Biochemist: The target is a Cytophagales cytochrome c (mono- and diheme variants).

Target sequence: MKRVIQLSLVLALFISSFTFKTQDDKLKKSMDAGKGVYNGICMACHLGEGQGIPSVFPPLAKSDYLMKDTDRAIETLIKGLSGEVTVNGTKYNQVMPPTGLDDQDIADVLNYVMNSWGNKAEKMVTKAKVAEVRADLD

Starting nanobody: EVKLVESGGGLVQPGGSLRLSCAASGFTDGIILMGWYRQTPGKQRDLVAMILKGGTTYYGDSVKGRFTISRDNTKNTVYLQMNSLKPEDTAVYYCAALVEHGRIRIYWGQGTQVTVSS

A model of the two together, with the target as the first chain:
């Protein structure tokens, strides 16, 4: 009984430590992949530092609009965005087309932009979360 | 499946002019914008000028009033007229097209060197 409890306690601690390392490595890997997606698509409008173009394309860097609502960010990449929005107090009314990205690429690019240029997200965006949002839009 | 062919770069003296051309071929119906970007060593590519499918244009702050982007829709070609060139305009200039065909992608030209020097 005492040896079984000690073995279970050691195994639980090992699993917890492995899980933390795996989650940190997953975020870093996701951000690296997301940078590739960003540079291949998003940079044309939002530019290399996520700064956008004043009054034309909203910034992603230090963006209140981006960071306030992760589900909305996912929806935007799936469906596009039209209509007037306010980002950091400035109004924008440009059309952002649907990206056509799959769930993994959406998760990766959001992890990149939401953790770059002064942004810091509390939670990683996962492929599963993107799939949930996509299913709700159907 | 869009190809971009650039031309018109070269060496010019301060105050001079150059005209860059970029012809798009392939699936051009999906082009939603075309533009010119420039890069100096150690820096990211900066916007020079872009033109949207609807004809609206935008310029980088450092080139407003000196550079003009235009488009010939019959040839799927954009031009960059560069006037009053300064040494600070020295860079590799890249044509880009943002294309929607099921998925959004950027296509880049090979780049053309513009050098403004005495």
């Amino acid at each position: 009984m005492k040896r079984v409890i000690q073995l279970s306690l050691v195994l639980a601690l090992f699993i917890s430590s492995f899980t933390f390392k795996t989650q940190d490595d997953k975020l870093k890997k996701s951000m690296d992949a997301g940078k590739g997606v960003y540079n291949g698509i998003c940079m044309a409008c939002h530019l290399g530092e996520g700064q956008g173009i004043p009054s034309v394309f909203p910034p992603l860097a230090k963006s209140d609009y981006l960071m306030k609502d992760t589900d909305r960010a996912i929806e935007t990449l799936i469906k596009g965005l039209s209509g007037e929005v306010t980002v950091n107090g400035t109004k924008y009314n440009q059309v952002m087309p649907p990206t056509g990205l799959d769930d993994q690429d959406i998760a990766d690019v959001l992890n990149y932009v939401m953790n770059s240029w002064g942004n810091k997200a509390e939670k990683m965006v996962t492929k599963a979360k993107v799939a949930e949002v996509r299913a709700d839009l159907d | 499946e869009v190809k971009l062919v650039e031309s018109g770069g070269g060496l010019v003296q301060p105050g001079g002019s150059l005209r860059l051309s970029c012809a798009a071929s392939g699936f051009t119906d999906g082009i939603i914008l075309m533009g010119w970007y420039r890069q100096t060593p150690g820096k990211q590519r900066d916007l020079v000028a872009m033109i949207l499918k609807g004809g609206t244009t935008y310029y980088g702050d450092s080139v407003k009033g000196r550079f003009t982007i235009s488009r010939d829709n019959t040839k799927n070609t954009v031009y960059l007229q560069m006037n009053s060139l300064k040494p600070e305009d020295t860079a590799v200039y890249y044509c880009a097209a943002l294309v929607e065909h099921g998925r959004i992608r950027i296509y880049w030209g090979q780049g053309t060197q513009v050098t403004v020097s005495s």

Structural biologist: Every structure and binding outcome here is computed, not measured.

Biochemist: Numbering each chain sequentially, if I introduce p.Leu33Trp + p.Ile104Gln into the nanobody, does predicted binding go down?

Structural biologist: Yes, sharply. In CDR3, Ile104 packs against target Ile41, Pro97 and Thr99, with a backbone hydrogen bond to Thr99, while CDR1's Leu33 grazes target Cys45. The variant cannot be placed reliably. Added bulk or polarity could be responsible, and the starting design remains the baseline.

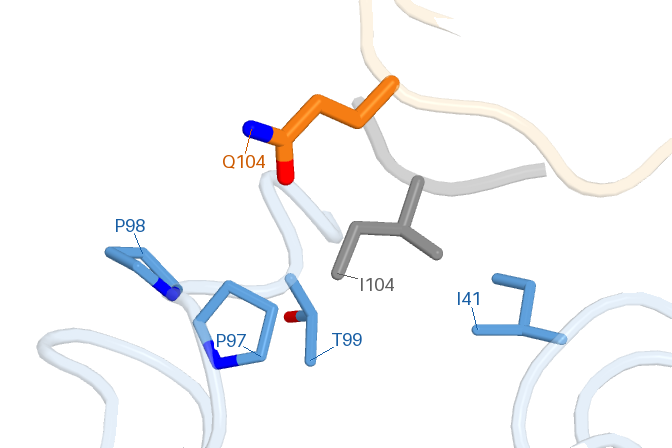
The p.Ile104Gln edit, overlaid on the earlier pose, with the old side chain gray, the new orange, and target Ile41, Pro97 and Thr99 blue. In every panel, a dashed line is a polar contact in that particular model; the text goes by what most predictions agree on, which may be fewer bonds.

Biochemist: Is the p.Tyr58Met variant predicted to bind more strongly?

Structural biologist: No, far more weakly. CDR2's Tyr58 rests against target Val56 and hydrogen-bonds to Gln94. Methionine lacks both ring and hydroxyl, which may explain why no dependable pose emerges.

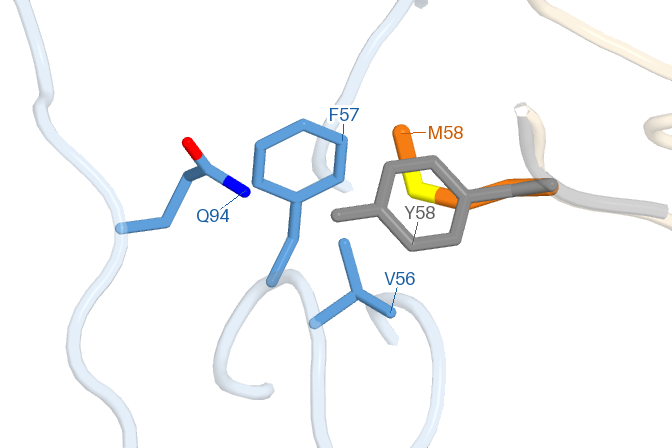
The p.Tyr58Met edit beside target Val56, Phe57 and Gln94.

Biochemist: I'm curious whether p.Leu52Phe is expected to hold the target more firmly.

Structural biologist: No, less firmly. Leu52 in CDR2 only brushes target Gln94, and the variant's placement is uncertain, so the contacts don't explain the loss.

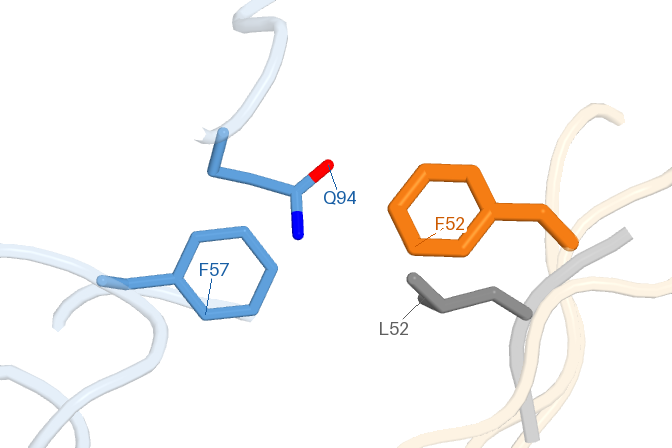
The p.Leu52Phe edit near target Phe57 and Gln94.

Biochemist: What is the net effect of p.Ile106Leu?

Structural biologist: A large predicted gain in binding, making this the baseline. Both side chains at this CDR3 position pack against target Gly40, Ile41 and Ala44, and a backbone hydrogen bond to Gly40 actually disappears. Leucine branches farther from the backbone, which perhaps fits this largely helical patch better.

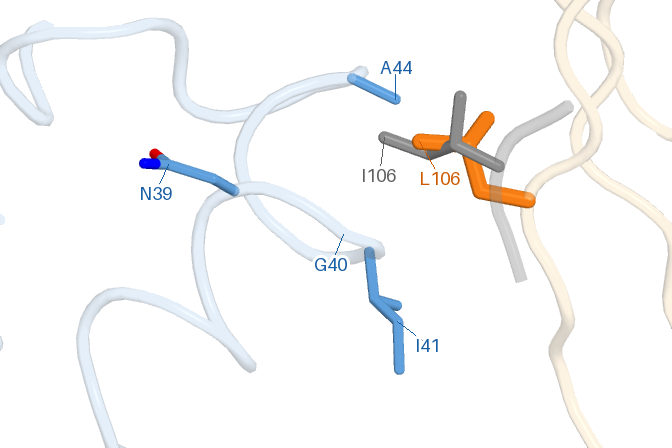
The p.Ile106Leu edit against target Gly40, Ile41 and Ala44.

Biochemist: So if I introduce p.Leu106Tyr, does modelled binding go down?

Structural biologist: Yes, steeply, so leucine stays. Its packing against target Gly40, Ile41 and Ala44 gives way to an uncertain pose. I suspect tyrosine is too large to lie so near the target's backbone.

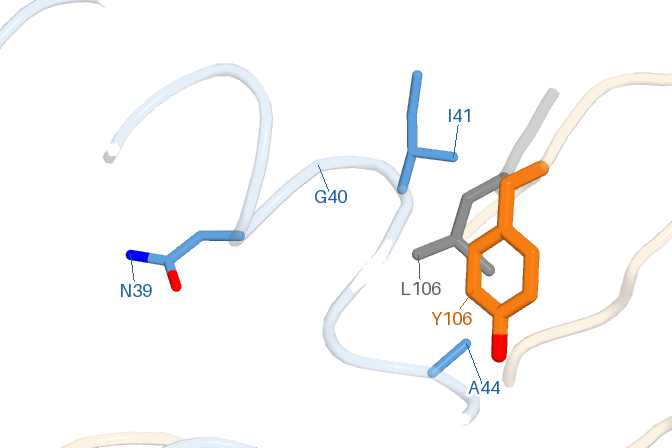
The p.Leu106Tyr edit, overlaid on the earlier pose, by target Gly40, Ile41 and Ala44.

Biochemist: Is p.Leu33Ile + p.Arg103Tyr predicted to bind more strongly?

Structural biologist: No, it appears comparable, so the baseline stands. Binder Ile33 reaches target Phe57. In CDR3, Tyr103 covers target Pro98, Thr99 and Gly100, where arginine only skims the latter two. Binder Glu100 meets target Pro97, and Ile104's backbone bond moves from target Thr99 to Pro98. Extra contact need not mean improvement.

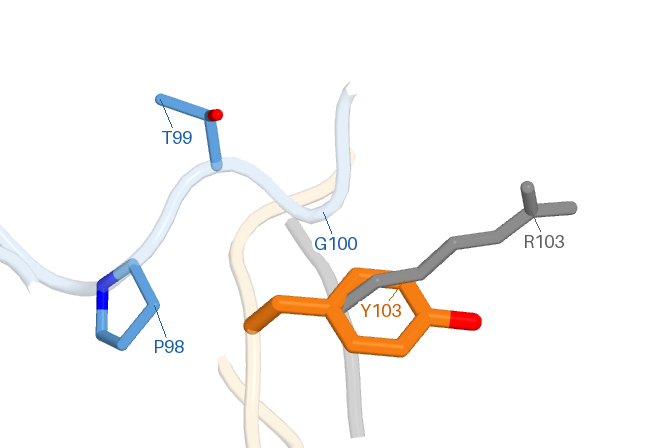
The p.Arg103Tyr edit beside target Pro98, Thr99 and Gly100.

Biochemist: Does p.Arg103Thr leave the target more firmly bound?

Structural biologist: No, less firmly, by prediction. Threonine packs against target Gly100, which the baseline's arginine merely brushes, so the contacts offer no clear reason.

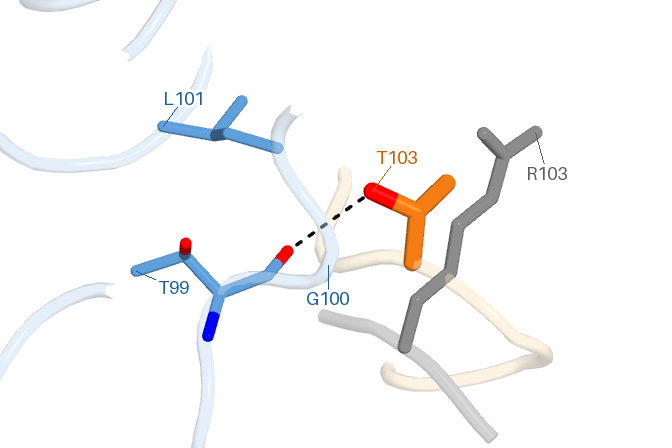
The p.Arg103Thr edit near target Thr99, Gly100 and Leu101.

Biochemist: What is the net effect of giving the baseline p.Leu33Asp?

Structural biologist: A large loss in predicted binding. Leu33 lightly touches target Cys45, and with aspartate there is no trustworthy pose. Burying a charge without a partner may be the cost.

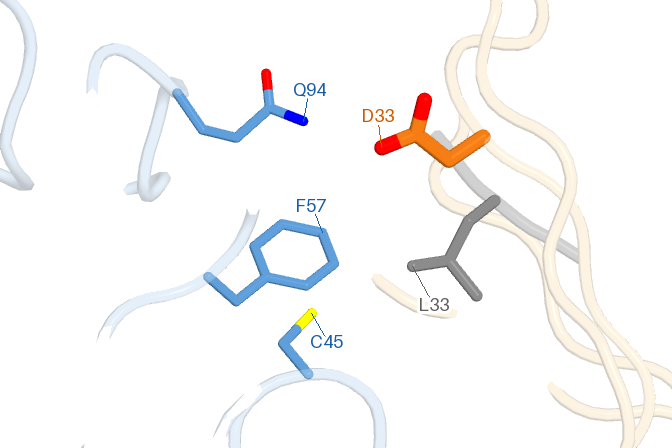
The p.Leu33Asp edit with target Cys45, Phe57 and Gln94.

Biochemist: If I introduce p.Leu33Phe instead, does predicted binding go down?

Structural biologist: Yes, it drops heavily, although the ring makes fuller contact with target Cys45. Since the isoleucine variant holds steady and the tryptophan variant falls, each with another edit, I infer a preference for medium-sized aliphatic side chains here.

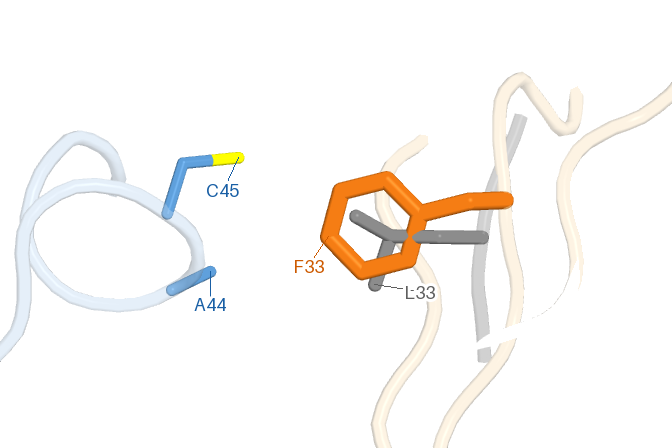
The p.Leu33Phe edit beside target Ala44 and Cys45.

Biochemist: Is p.Ile32Tyr + p.Arg103Tyr predicted to bind more strongly?

Structural biologist: Yes, and it becomes the baseline. In CDR1, Ile32 hardly reaches target Pro97, whereas Tyr32 packs against Phe57 and Pro97 and hydrogen-bonds to Val95's backbone. Binder Tyr103 again covers target Pro98 through Gly100, with the same shifts at binder Glu100 and Ile104. Those changes also occur in the earlier neutral trial, which points toward Tyr32 without isolating it.

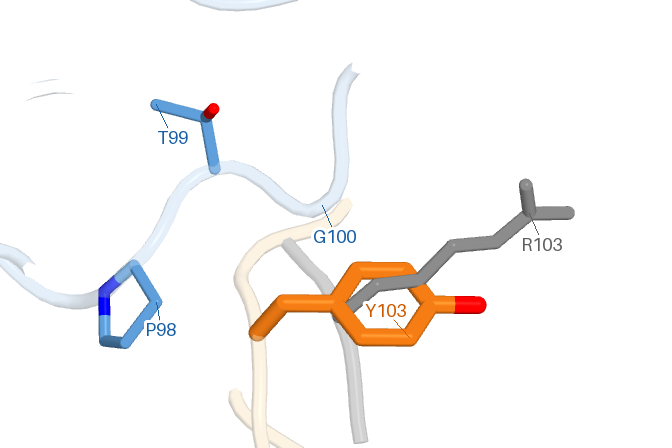
The p.Arg103Tyr edit alongside target Pro98, Thr99 and Gly100.

Biochemist: I wonder whether p.Tyr32Ile + p.Gly54Asp + p.Ile104Leu holds the target more firmly.

Structural biologist: No, about as firmly in the prediction, so the baseline stays. Ile32 keeps only a faint touch on target Pro97, and CDR2 position 54 makes no lasting contact either way. Leu104 retains packing against target Ile41 and Pro97, adds Thr99 and returns the backbone bond there, while Tyr103 leaves target Pro98 and Thr99. Gains and losses may cancel.

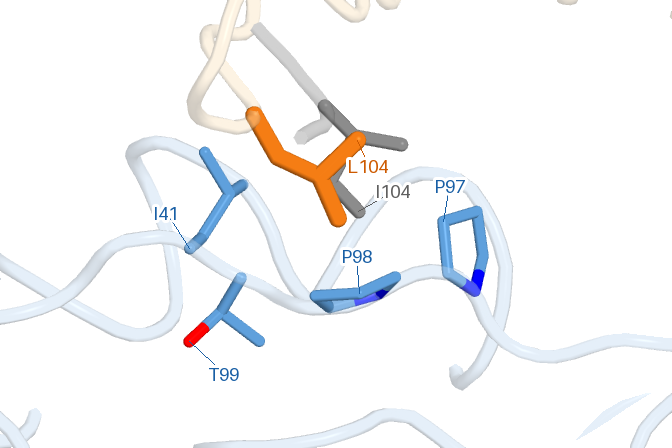
The p.Ile104Leu edit among target Ile41, Pro97, Pro98 and Thr99.

Biochemist: What is the net effect of p.Leu52Gly + p.Tyr103Arg?

Structural biologist: A large predicted loss, with no reliable pose. In the baseline, Leu52 skims target Phe57 and Gln94, and Tyr103 lies along target Pro98 through Gly100. Earlier baselines accommodate Arg103, so I suspect glycine loosens CDR2, though this trial cannot separate the edits.

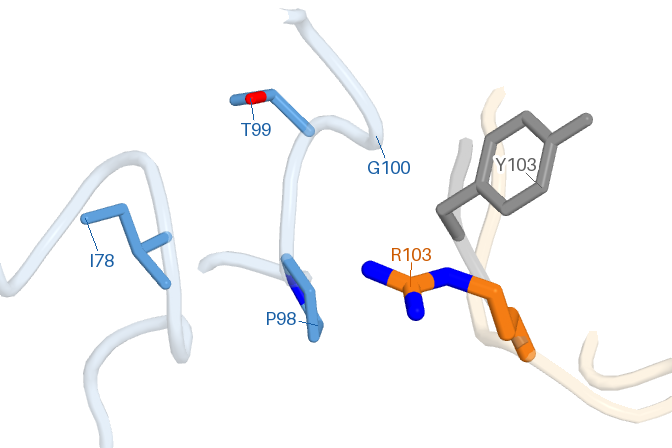
The p.Tyr103Arg edit near target Ile78, Pro98, Thr99 and Gly100.

Biochemist: So if I introduce p.Gly54Asp + p.Tyr103Arg + p.Ile104Leu, does computed binding go down?

Structural biologist: No, it goes up, and all three edits enter the baseline. Arg103 gives up tyrosine's broader packing but keeps target Gly100 and forms a salt bridge with target Asp105. Leu104 adds packing against target Thr99 and shifts its backbone bond there, while Asp54 has no stable contact.

Elsewhere, binder Leu98 takes over target Ile41 from Leu106, which regains its backbone bond to target Gly40. Binder Tyr32 and Glu100 lose target Phe57 and Pro97, respectively. Charge pairing and a reseated CDR3 plausibly outweigh those losses, but no single edit can take the credit.

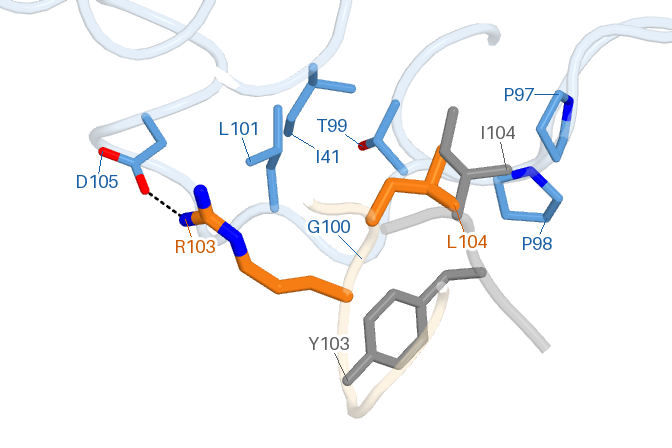
The p.Tyr103Arg + p.Ile104Leu edits with target Ile41, Pro97, Thr99, Gly100 and Asp105.

Biochemist: Is p.Tyr32Phe + p.Arg103Met + p.Leu106Tyr predicted to bind more strongly?

Structural biologist: No, much more weakly, and its docking is uncertain. Phenylalanine lacks the hydroxyl for target Val95, methionine lacks the charge for target Asp105, and tyrosine may crowd target Gly40 and Ala44. Any of these could contribute.

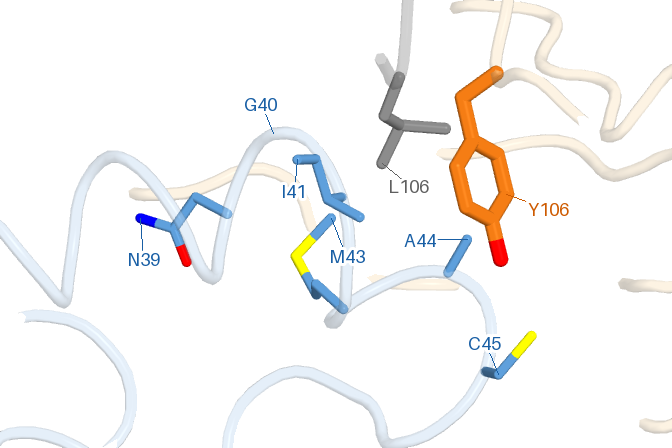
The p.Leu106Tyr edit near target Gly40, Ile41, Met43 and Ala44.

Biochemist: I'm curious whether p.Tyr32Phe + p.Leu104Asn is expected to grip more firmly than the baseline.

Structural biologist: No, far less firmly. Neither new residue keeps a steady contact: position 32 loses target Val95 and Pro97, and position 104 loses target Ile41, Pro97 and Thr99. Arg103 also leaves target Gly100. Polar asparagine probably suits that hydrophobic patch poorly, but the missing hydroxyl may matter too.

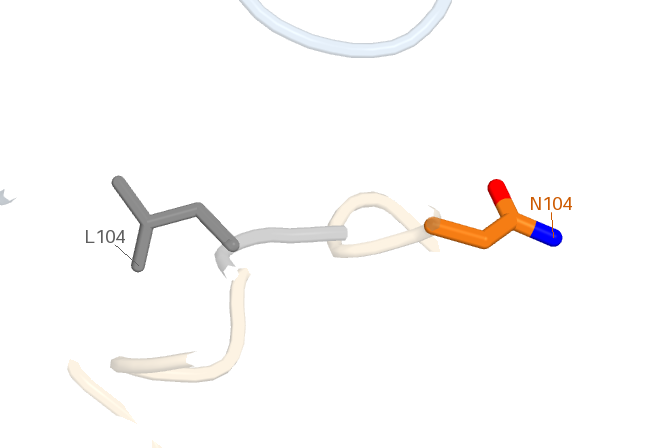
The p.Leu104Asn edit, with the old binder overlaid on the new pose and no target residue near enough to draw.

Biochemist: What is the net effect of p.Leu98His + p.Leu106Tyr?

Structural biologist: A large loss in modelled binding. In CDR3, position 98 moves from target Ile41 to Ala44, while position 106 does the reverse and loses its backbone bond to target Gly40. Binder Leu33, Tyr58 and Arg103 gain target Phe57, Ile53 and Pro98, respectively. However, Tyr32 leaves target Pro97, binder Met50 leaves target Phe57, and the salt bridge breaks. The rings seem to shift the whole interface.

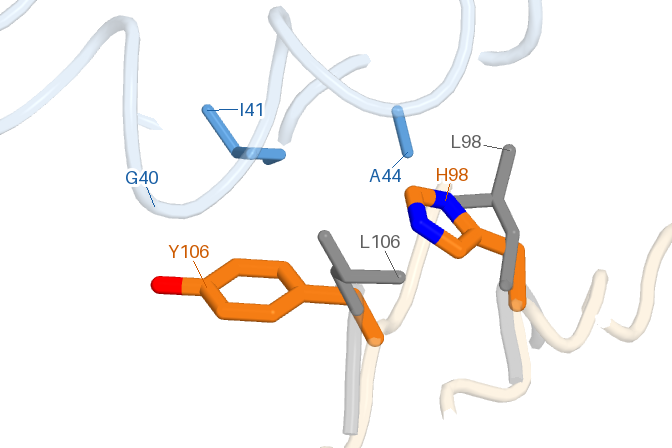
The p.Leu98His + p.Leu106Tyr edits by target Gly40, Ile41 and Ala44, with the old binder overlaid on the new pose.

Biochemist: Which design comes out best overall?

Structural biologist: The one carrying p.Ile32Tyr + p.Gly54Asp + p.Ile104Leu + p.Ile106Leu. It has a confidently modelled interface and is predicted to bind far better than the start.

Its sequence: EVKLVESGGGLVQPGGSLRLSCAASGFTDGIYLMGWYRQTPGKQRDLVAMILKDGTTYYGDSVKGRFTISRDNTKNTVYLQMNSLKPEDTAVYYCAALVEHGRLRLYWGQGTQVTVSS

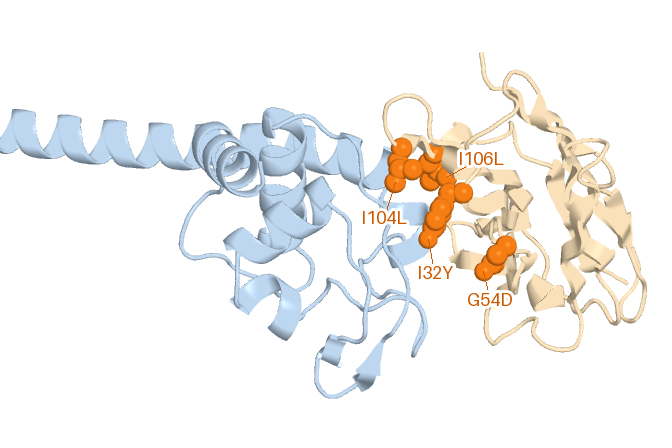
The final complex, with the target pale blue, the binder pale orange and side chains differing from the start as orange spheres.

Biochemist: What does this target want from a binder?

Structural biologist: The predictions favor aliphatic CDR3 side chains: Leu106 against target Gly40 and Ala44, Leu98 against Ile41, and Leu104 against Ile41, Pro97 and Thr99, supported by backbone bonds to Gly40 and Thr99. Around them, they favor tyrosines that both pack and hydrogen-bond, Tyr32 at target Pro97 and Val95, and Tyr58 at target Val56 and Gln94. Arg103 can pair with target Asp105, though tyrosine is also accommodated there.

Framework residues Tyr37, Gln44 and Trp108 meet target Ala44, Gly48 and Met43, respectively. Binder Leu47 covers target Leu47 and Ile53, and binder Met50 covers target Phe57.

On the binder, the predictions argue against Tyr106, Phe33, Asp33, Phe52, Met58 and Thr103. Polar residues at 104, Trp33, Phe32, Gly52 and His98 also look unfavorable, though that evidence comes only from combined edits.